Researcher: A tryptophan on a strand, flanked by loops that mix leucines with acidic residues, marks this site on the DUF2087 domain-containing protein from Promicromonosporaceae. The binder is a helical miniprotein of 81 residues.

The target sequence is: MTAEPREHATPPGETPAGDPRRFLRSGRLETMPRRWRDKVAVTRYLAAQALPTLLEPVTERELTDRLSELSYDPVGARRAMVDHGLVQRTRDGAEYWRTERTEYDG

The starting binder is: PSERERRRHLLRRVASYLYRIRKGGEAAALAKEVMARQMFKVLGEAAEAERFLRENFPGDDFSEALLRFLAREFRRLRRQQ

Co-folded model of the target and the binder:
């Protein structure tokens, strides 16, 4: 995972990451957005939807099943959540739990 | 999963919860609560939970407040069964 580009600040008049739901087609993410801020927003959104209760473990299968309702690439989404530091897992990948709050928590 | 597997998985989760407890703040209270429930599910007894912590995290310092909290929560959870 590369760090966000050095330009963190949004120039005056530029829109921040928008509603990540706009990237869903028929309720599922088809393609990861190109903009880093949109990638981060989409991944945080998916994590909050699939793992609504912080720190509670779920099996890999259950998490993947939930993500299949949200993404055409549920395994990739699962990996992204871990890579972005939102979700931790057991060494063998049997269980996953979300450790970070997001702006999309219900 | 076998009892050994459940304890191995618990170990990784507890490491994660302890890290957050040590960082403090708002997340620490939630992490303590979740840790107590997860340890109860697998270990069942407060004495076993204390042994688990000391055996698996031997360099760590566990406050008496944390250990009393775990014992209290185990008693509460047992009453709910």
């Amino acid at each position: 995972m590369t760090a966000e580009p050095r330009e963190h600040a949004t120039p005056p008049g530029e829109t921040p990451a928008g509603d990540p739901r706009r990237f869903l087609r028929s309720g599922r993410l088809e393609t990861m957005p190109r903009r880093w801020r949109d990638k981060v927003a989409v991944t945080r959104y998916l994590a909050a939807q699939a793992l609504p209760t912080l720190l509670e473990p779920v099996t890999e299968r259950e998490l993947t099943d939930r993500l299949s309702e949200l993404s055409y690439d549920p395994v990739g989404a699962r990996r992204a959540m871990v890579d972005h530091g939102l979700v931790q897992r057991t060494r063998d990948g049997a269980e996953y739990w979300r450790t970070e709050r997001t702006e999309y928590d219900g | 999963p076998s009892e050994r597997e459940r304890r191995r998985h618990l170990l990784r989760r507890v490491a994660s919860y302890l890290y957050r407890i040590r960082k403090g703040g708002e997340a620490a209270a939630l992490a303590k609560e979740v840790m107590a429930r997860q340890m109860f599910k697998v270990l069942g007894e407060a004495a076993e939970a204390e042994r688990f912590l000391r055996e698996n995290f031997p360099g760590d310092d566990f406050s008496e407040a944390l250990l009393r909290f775990l014992a209290r929560e185990f008693r509460r959870l047992r009453r709910q069964q």

How do they meet?

Modeller: All structures and outcomes here are computed predictions, untested by experiment. The binder's first helix lays R12, R13 and S16 against that tryptophan, W97, while its second helix follows the target loop from L54 to P57. Each trial is compared with the working design, meaning the best so far, initially the starting binder.

Researcher: What does R37H do in the binder's second helix?

Modeller: It is predicted to be very harmful. R37 forms a salt bridge with target E56, and the variant has no reliable placement on the target. Histidine is shorter and mostly uncharged, so it probably cannot sustain that pairing.

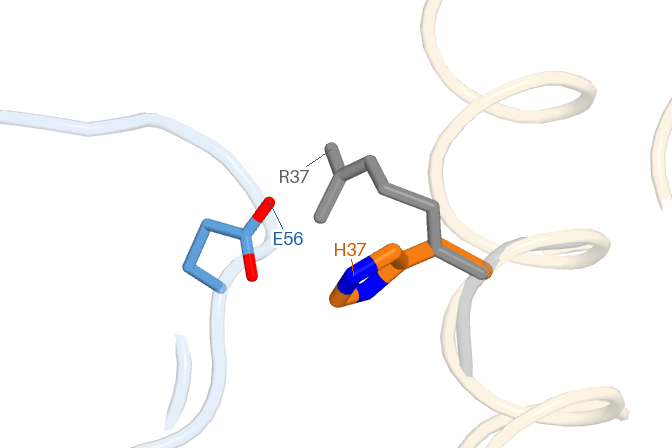
R37H overlaid on the earlier pose near target E56, with the old side chain gray, the new one orange and target residues blue. Each close-up shows one of several predicted models, with close polar atoms joined by dashes; the description keeps to bonds found in a majority of the models.

Researcher: And A31I, in the same helix?

Modeller: That variant is far less likely to bind, by the model. A31 only grazes target L55, and with isoleucine the binding arrangement becomes uncertain. The light contact may reflect a space too tight for a branched side chain.

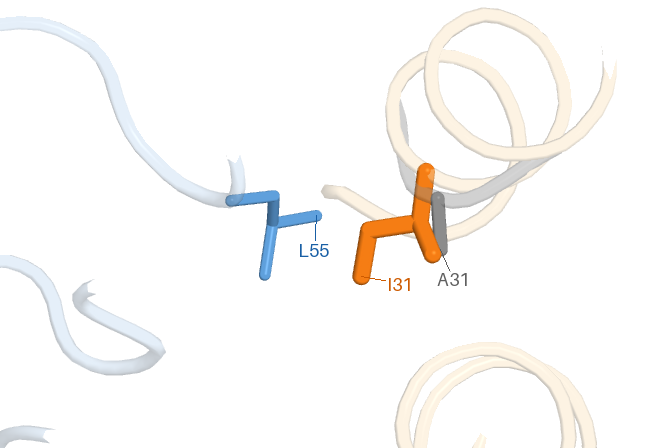
A31I overlaid on the earlier pose, beside target L55.

Researcher: How does Y17W fare in the first helix?

Modeller: It is expected to give a much weaker binder. Y17 rests against target L55 and hydrogen bonds to its backbone, whereas the variant finds no dependable fit. Tryptophan is aromatic too, but lacks the hydroxyl that presumably makes this bond.

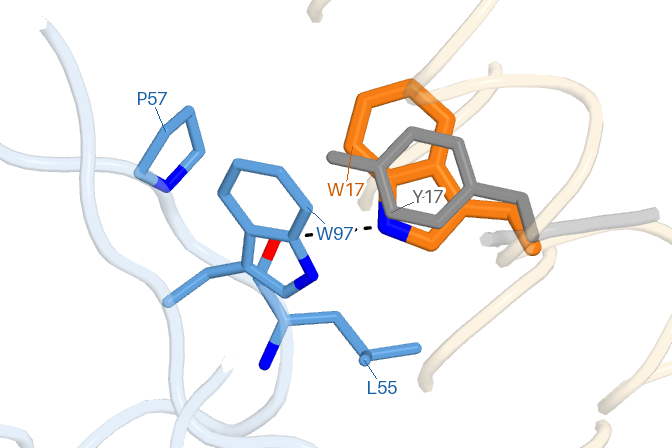
Y17W with target L55, P57 and W97.

Researcher: What about A27W, in the second helix?

Modeller: It is predicted to be strongly deleterious. A27 has no lasting contact with the target, while the tryptophan lies against target L54, E100 and R101, and binder E26 gains a salt bridge to R101. These added contacts do not explain the result.

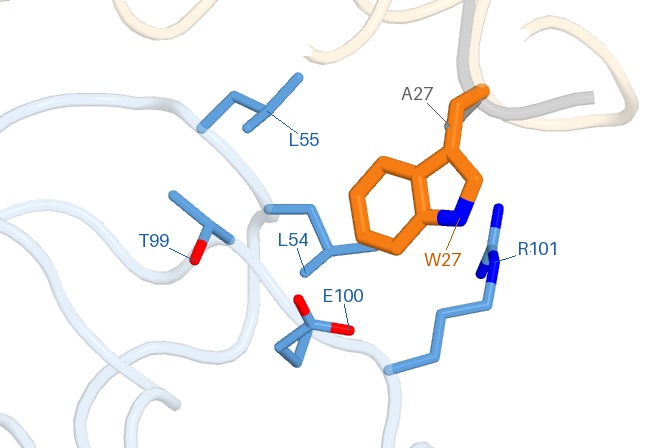
A27W among target L54, L55, T99, E100 and R101.

Researcher: Farther along that helix, what comes of Q38F?

Modeller: By the model, binding becomes much less likely. Q38 sits against target P57, and with phenylalanine no convincing complex emerges. Aromatic rings often stack well on proline, but a rigid ring may not fit where the flexible glutamine does.

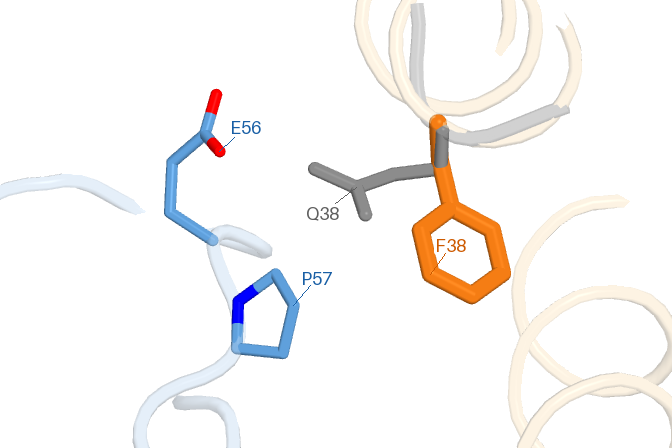
Q38F overlaid on the earlier pose, near target E56 and P57.

Researcher: What happens with H9L, in the first helix?

Modeller: The mutation is predicted to be very harmful. H9 nestles against target T90, D92 and E95 and hydrogen bonds to D92. The leucine variant cannot be placed with confidence, plausibly because a nonpolar side chain offers this polar patch no hydrogen bond.

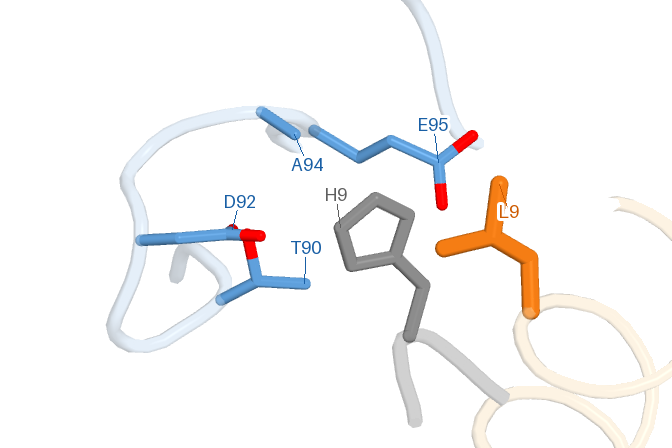
H9L with target T90, D92, A94 and E95.

Researcher: And R20Q, later in that helix?

Modeller: It is predicted to be beneficial, and it joins the working design. R20 lies against target T99, hydrogen bonds to its backbone and forms a salt bridge with target E100. Glutamine only brushes target L55 and T99, but binder E26 gains a salt bridge to target R101. The shorter side chain may let the helices settle more comfortably. The new bridge is not a sufficient explanation, since it also appears with A27W.

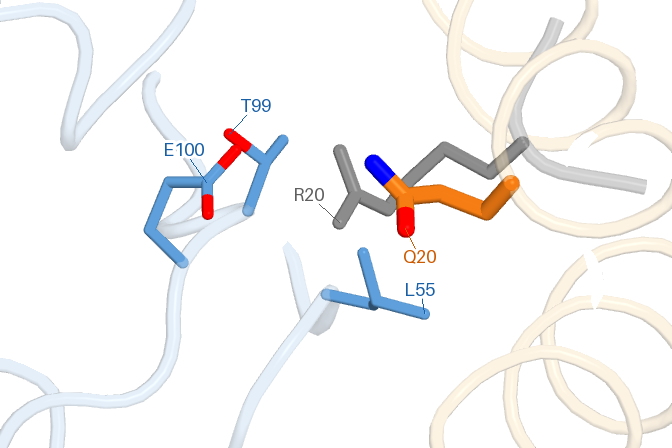
R20Q with target L55, T99 and E100.

Researcher: With Q20 in place, what does R37K do?

Modeller: The variant is expected to be a weaker binder. The arginine's salt bridge to target E56 dwindles to a faint contact, and binder E26 loses its bridge to target R101. Lysine keeps the charge, which suggests that arginine's reach and broad hydrogen-bonding tip also matter.

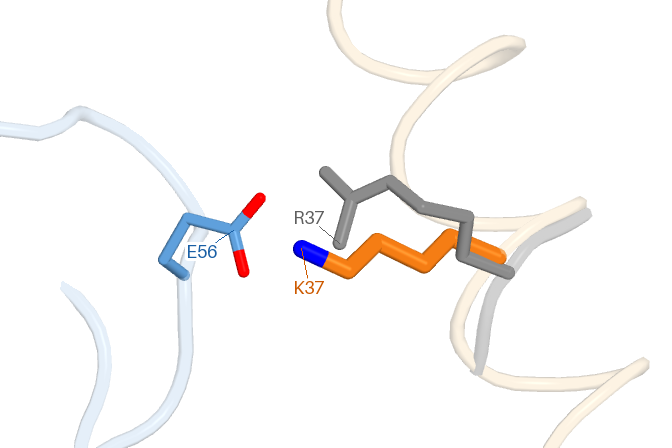
R37K beside target E56.

Researcher: How does H9I compare with the working design?

Modeller: It is far less likely to bind, by the model. Histidine's fit against target T90, D92 and E95 gives way to an unresolved binding mode. Both leucine and isoleucine remove the hydrogen bond to D92, a likely common cause, though the flat ring's shape may count too.

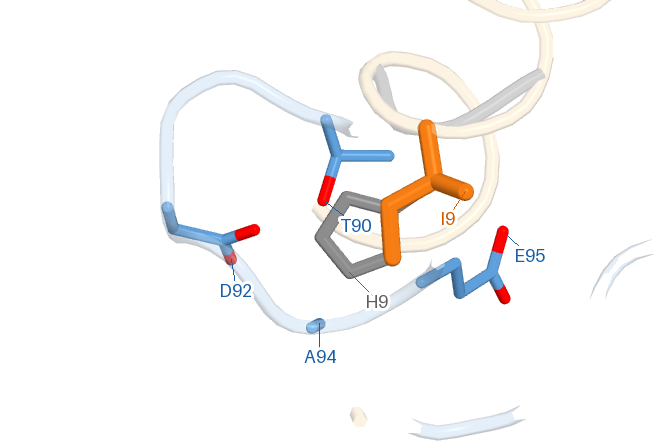
H9I overlaid on the earlier pose, with target T90, D92, A94 and E95.

Researcher: What about S16W, in the first helix?

Modeller: It is predicted to be severely deleterious. S16 hydrogen bonds to target Q88 and W97 and tucks against the W97 ring. The variant has no trustworthy docked position, probably because so large a side chain cannot occupy a serine's space.

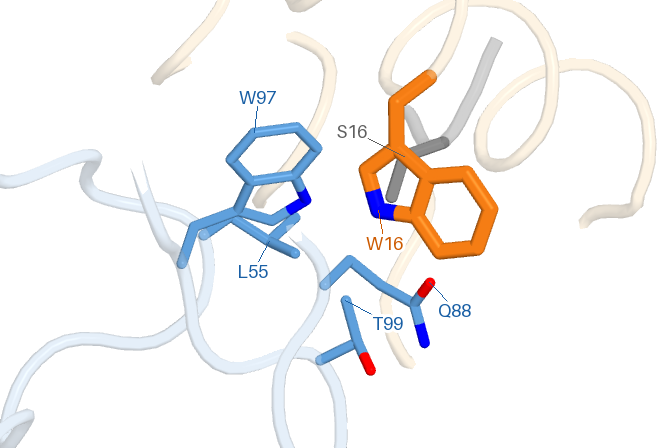
S16W with target L55, Q88, W97 and T99.

Researcher: And V34Y, in the second helix?

Modeller: A much weaker binder is expected. In the working design, V34 leans on target L55 and E56, and with tyrosine the binder's placement is in doubt. The long ring may hold the helix away from a loop that compact valine fits closely.

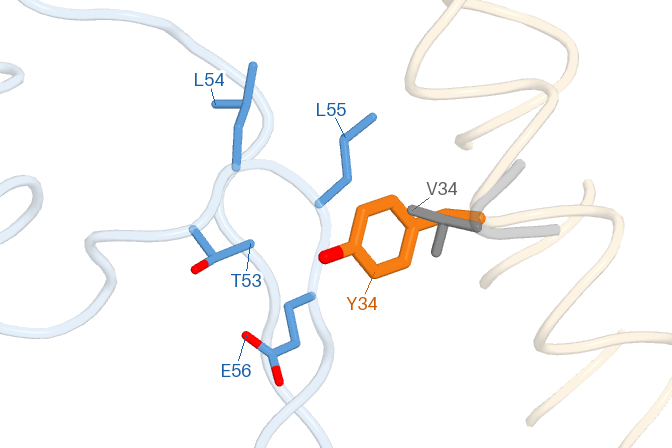
V34Y with target T53, L54, L55 and E56.

Researcher: What does Y19E do in the first helix?

Modeller: It is predicted to be helpful, so the working design now carries Y19E with R20Q. Y19 makes no persistent target contact, and glutamate merely skims target Q88. That explains little. A charged side chain might suit the rim of the interface better than an aromatic one, but this is conjecture.

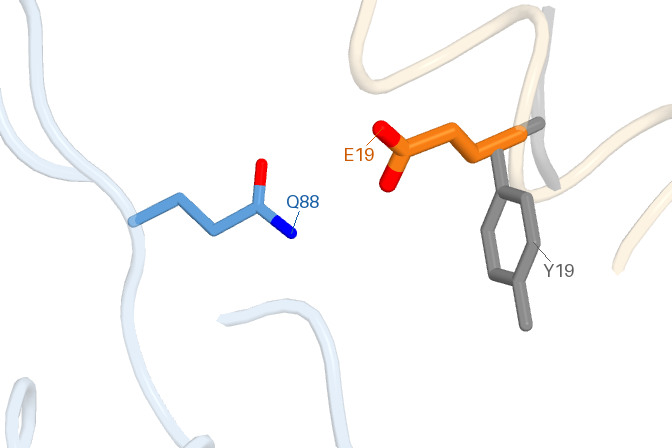
Y19E beside target Q88.

Researcher: On that background, how does A31M fare?

Modeller: The model makes it far less likely to bind. Alanine lightly touches target L55, whereas methionine meets target W97 with the binder in a different pose. Together with A31I, this suggests that the original arrangement has little room at binder position 31.

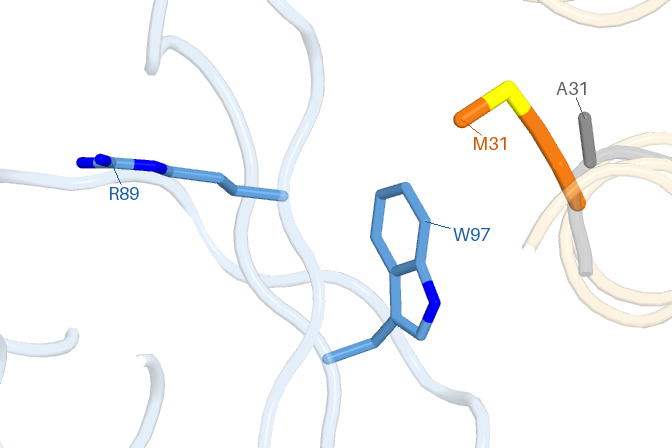
A31M with the old binder overlaid on the new pose, near target R89 and W97.

Researcher: What does R37K do now that the binder has E19?

Modeller: It is again predicted to be harmful. Lysine makes only glancing contact with target E56, where arginine forms a salt bridge. No other contact is lost in this trial, which points to the local pairing as the cause.

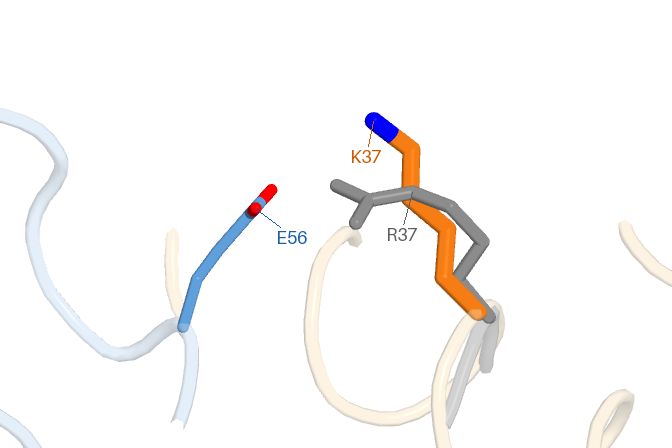
R37K in the binder carrying E19, beside target E56.

Researcher: And S16T, which adds a methyl group?

Modeller: That is expected to be a much weaker binder. Threonine keeps serine's hydrogen bonds to target Q88 and W97 and still rests on W97, so the local contacts do not account for the drop. Elsewhere, a salt bridge that the working design makes between binder K23 and target E100 disappears. Perhaps the methyl shifts the helix, and threonine's branching also tends to suit helices poorly.

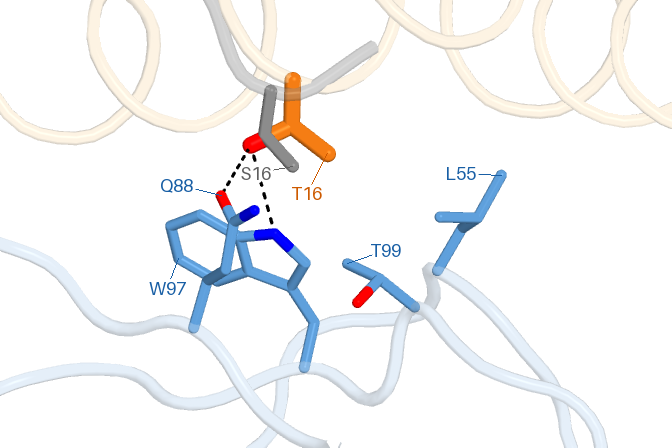
S16T with target L55, Q88, W97 and T99.

Researcher: How does Q38F fare in this working design?

Modeller: Once more it is predicted to be strongly deleterious. Here Q38 hydrogen bonds to target E56 as well as touching P57, and the variant again lacks a credible bound arrangement. Phenylalanine cannot make that bond, but it also fares badly in the starting binder, where the bond is absent, so shape probably contributes.

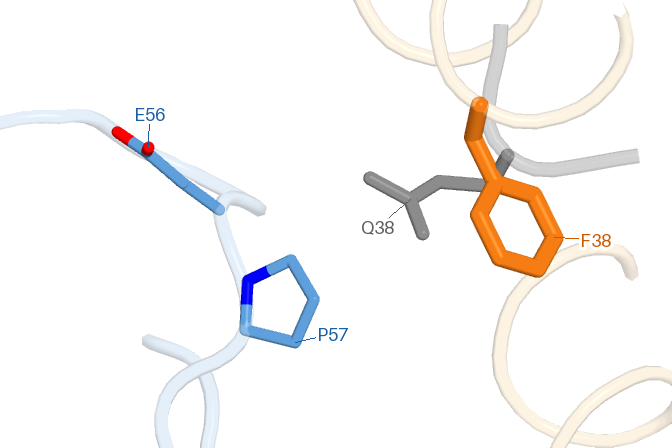
Q38F with target E56 and P57.

Researcher: What comes of Y17D, in the first helix?

Modeller: Binding is much less likely, by the model. Tyrosine covers target L55 and bonds to its backbone, while aspartate leaves the complex poorly defined. It is probably too short for either job, and its charge may be unwelcome near the target's acidic loops. Taken with Y17W, this suggests a need for both ring and hydroxyl.

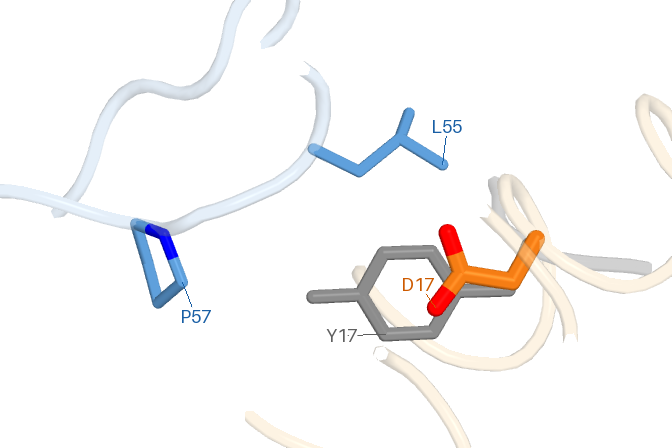
Y17D overlaid on the earlier pose, near target L55 and P57.

Researcher: And L30A, in the second helix?

Modeller: It is predicted to be deleterious. L30 presses against target L54 and L55, whereas alanine scarcely reaches L55. The likely cost is lost hydrophobic burial over those leucines.

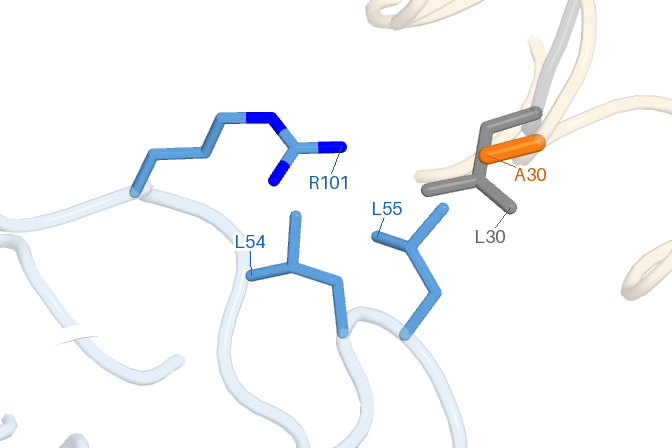
L30A with target L54, L55 and R101.

Researcher: Which design comes out best overall?

Modeller: The one carrying Y19E and R20Q. It is expected to be a much stronger binder than the start, and its interface is predicted with confidence.

Its sequence is: PSERERRRHLLRRVASYLEQIRKGGEAAALAKEVMARQMFKVLGEAAEAERFLRENFPGDDFSEALLRFLAREFRRLRRQQ

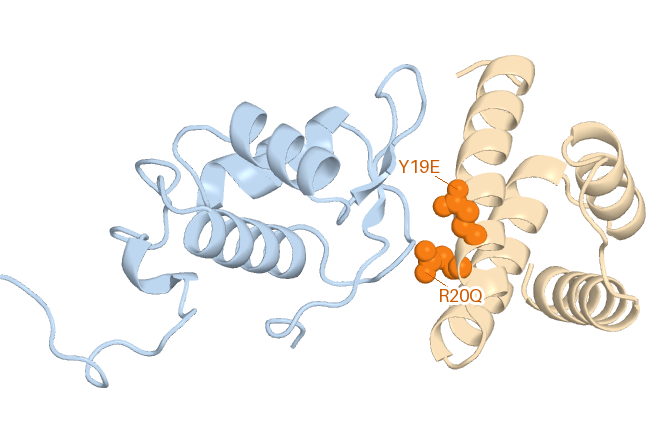
The whole final complex, with the target pale blue, the binder pale orange and the side chains changed by Y19E and R20Q as orange spheres.

Researcher: So what does this target want from a binder?

Modeller: The predictions favor a close fit around target W97 and L55, bordered by positive charges. At W97, they favor the long side chains of binder R12 and R13 and a small hydrogen-bonding serine at position 16. Around L55, they favor tyrosine at binder position 17 to reach the backbone, leucine at 30, compact valine at 34 and just alanine at 31. Glutamine is preferred to arginine at 20, where it rests on L55 in the final complex, and glutamate to tyrosine at 19.

The target's acidic residues D92, E95, E100 and E56 pair with binder R8, R13, K23 and R37, respectively. Of these positions only 37 is varied, and there the model prefers arginine to lysine or histidine. It also favors polar partners at binder positions 9 and 38, histidine for target D92 and glutamine for E56 and P57.

The predictions argue against added bulk at binder positions 16, 27, 31 and 34, hydrophobic replacements at 9 and 38, trading away the tyrosine at 17 and trimming the leucine at 30. They also caution against judging by contacts alone, since A27W gains contacts and is predicted to be very harmful, while R20Q gives some up and is predicted to be helpful.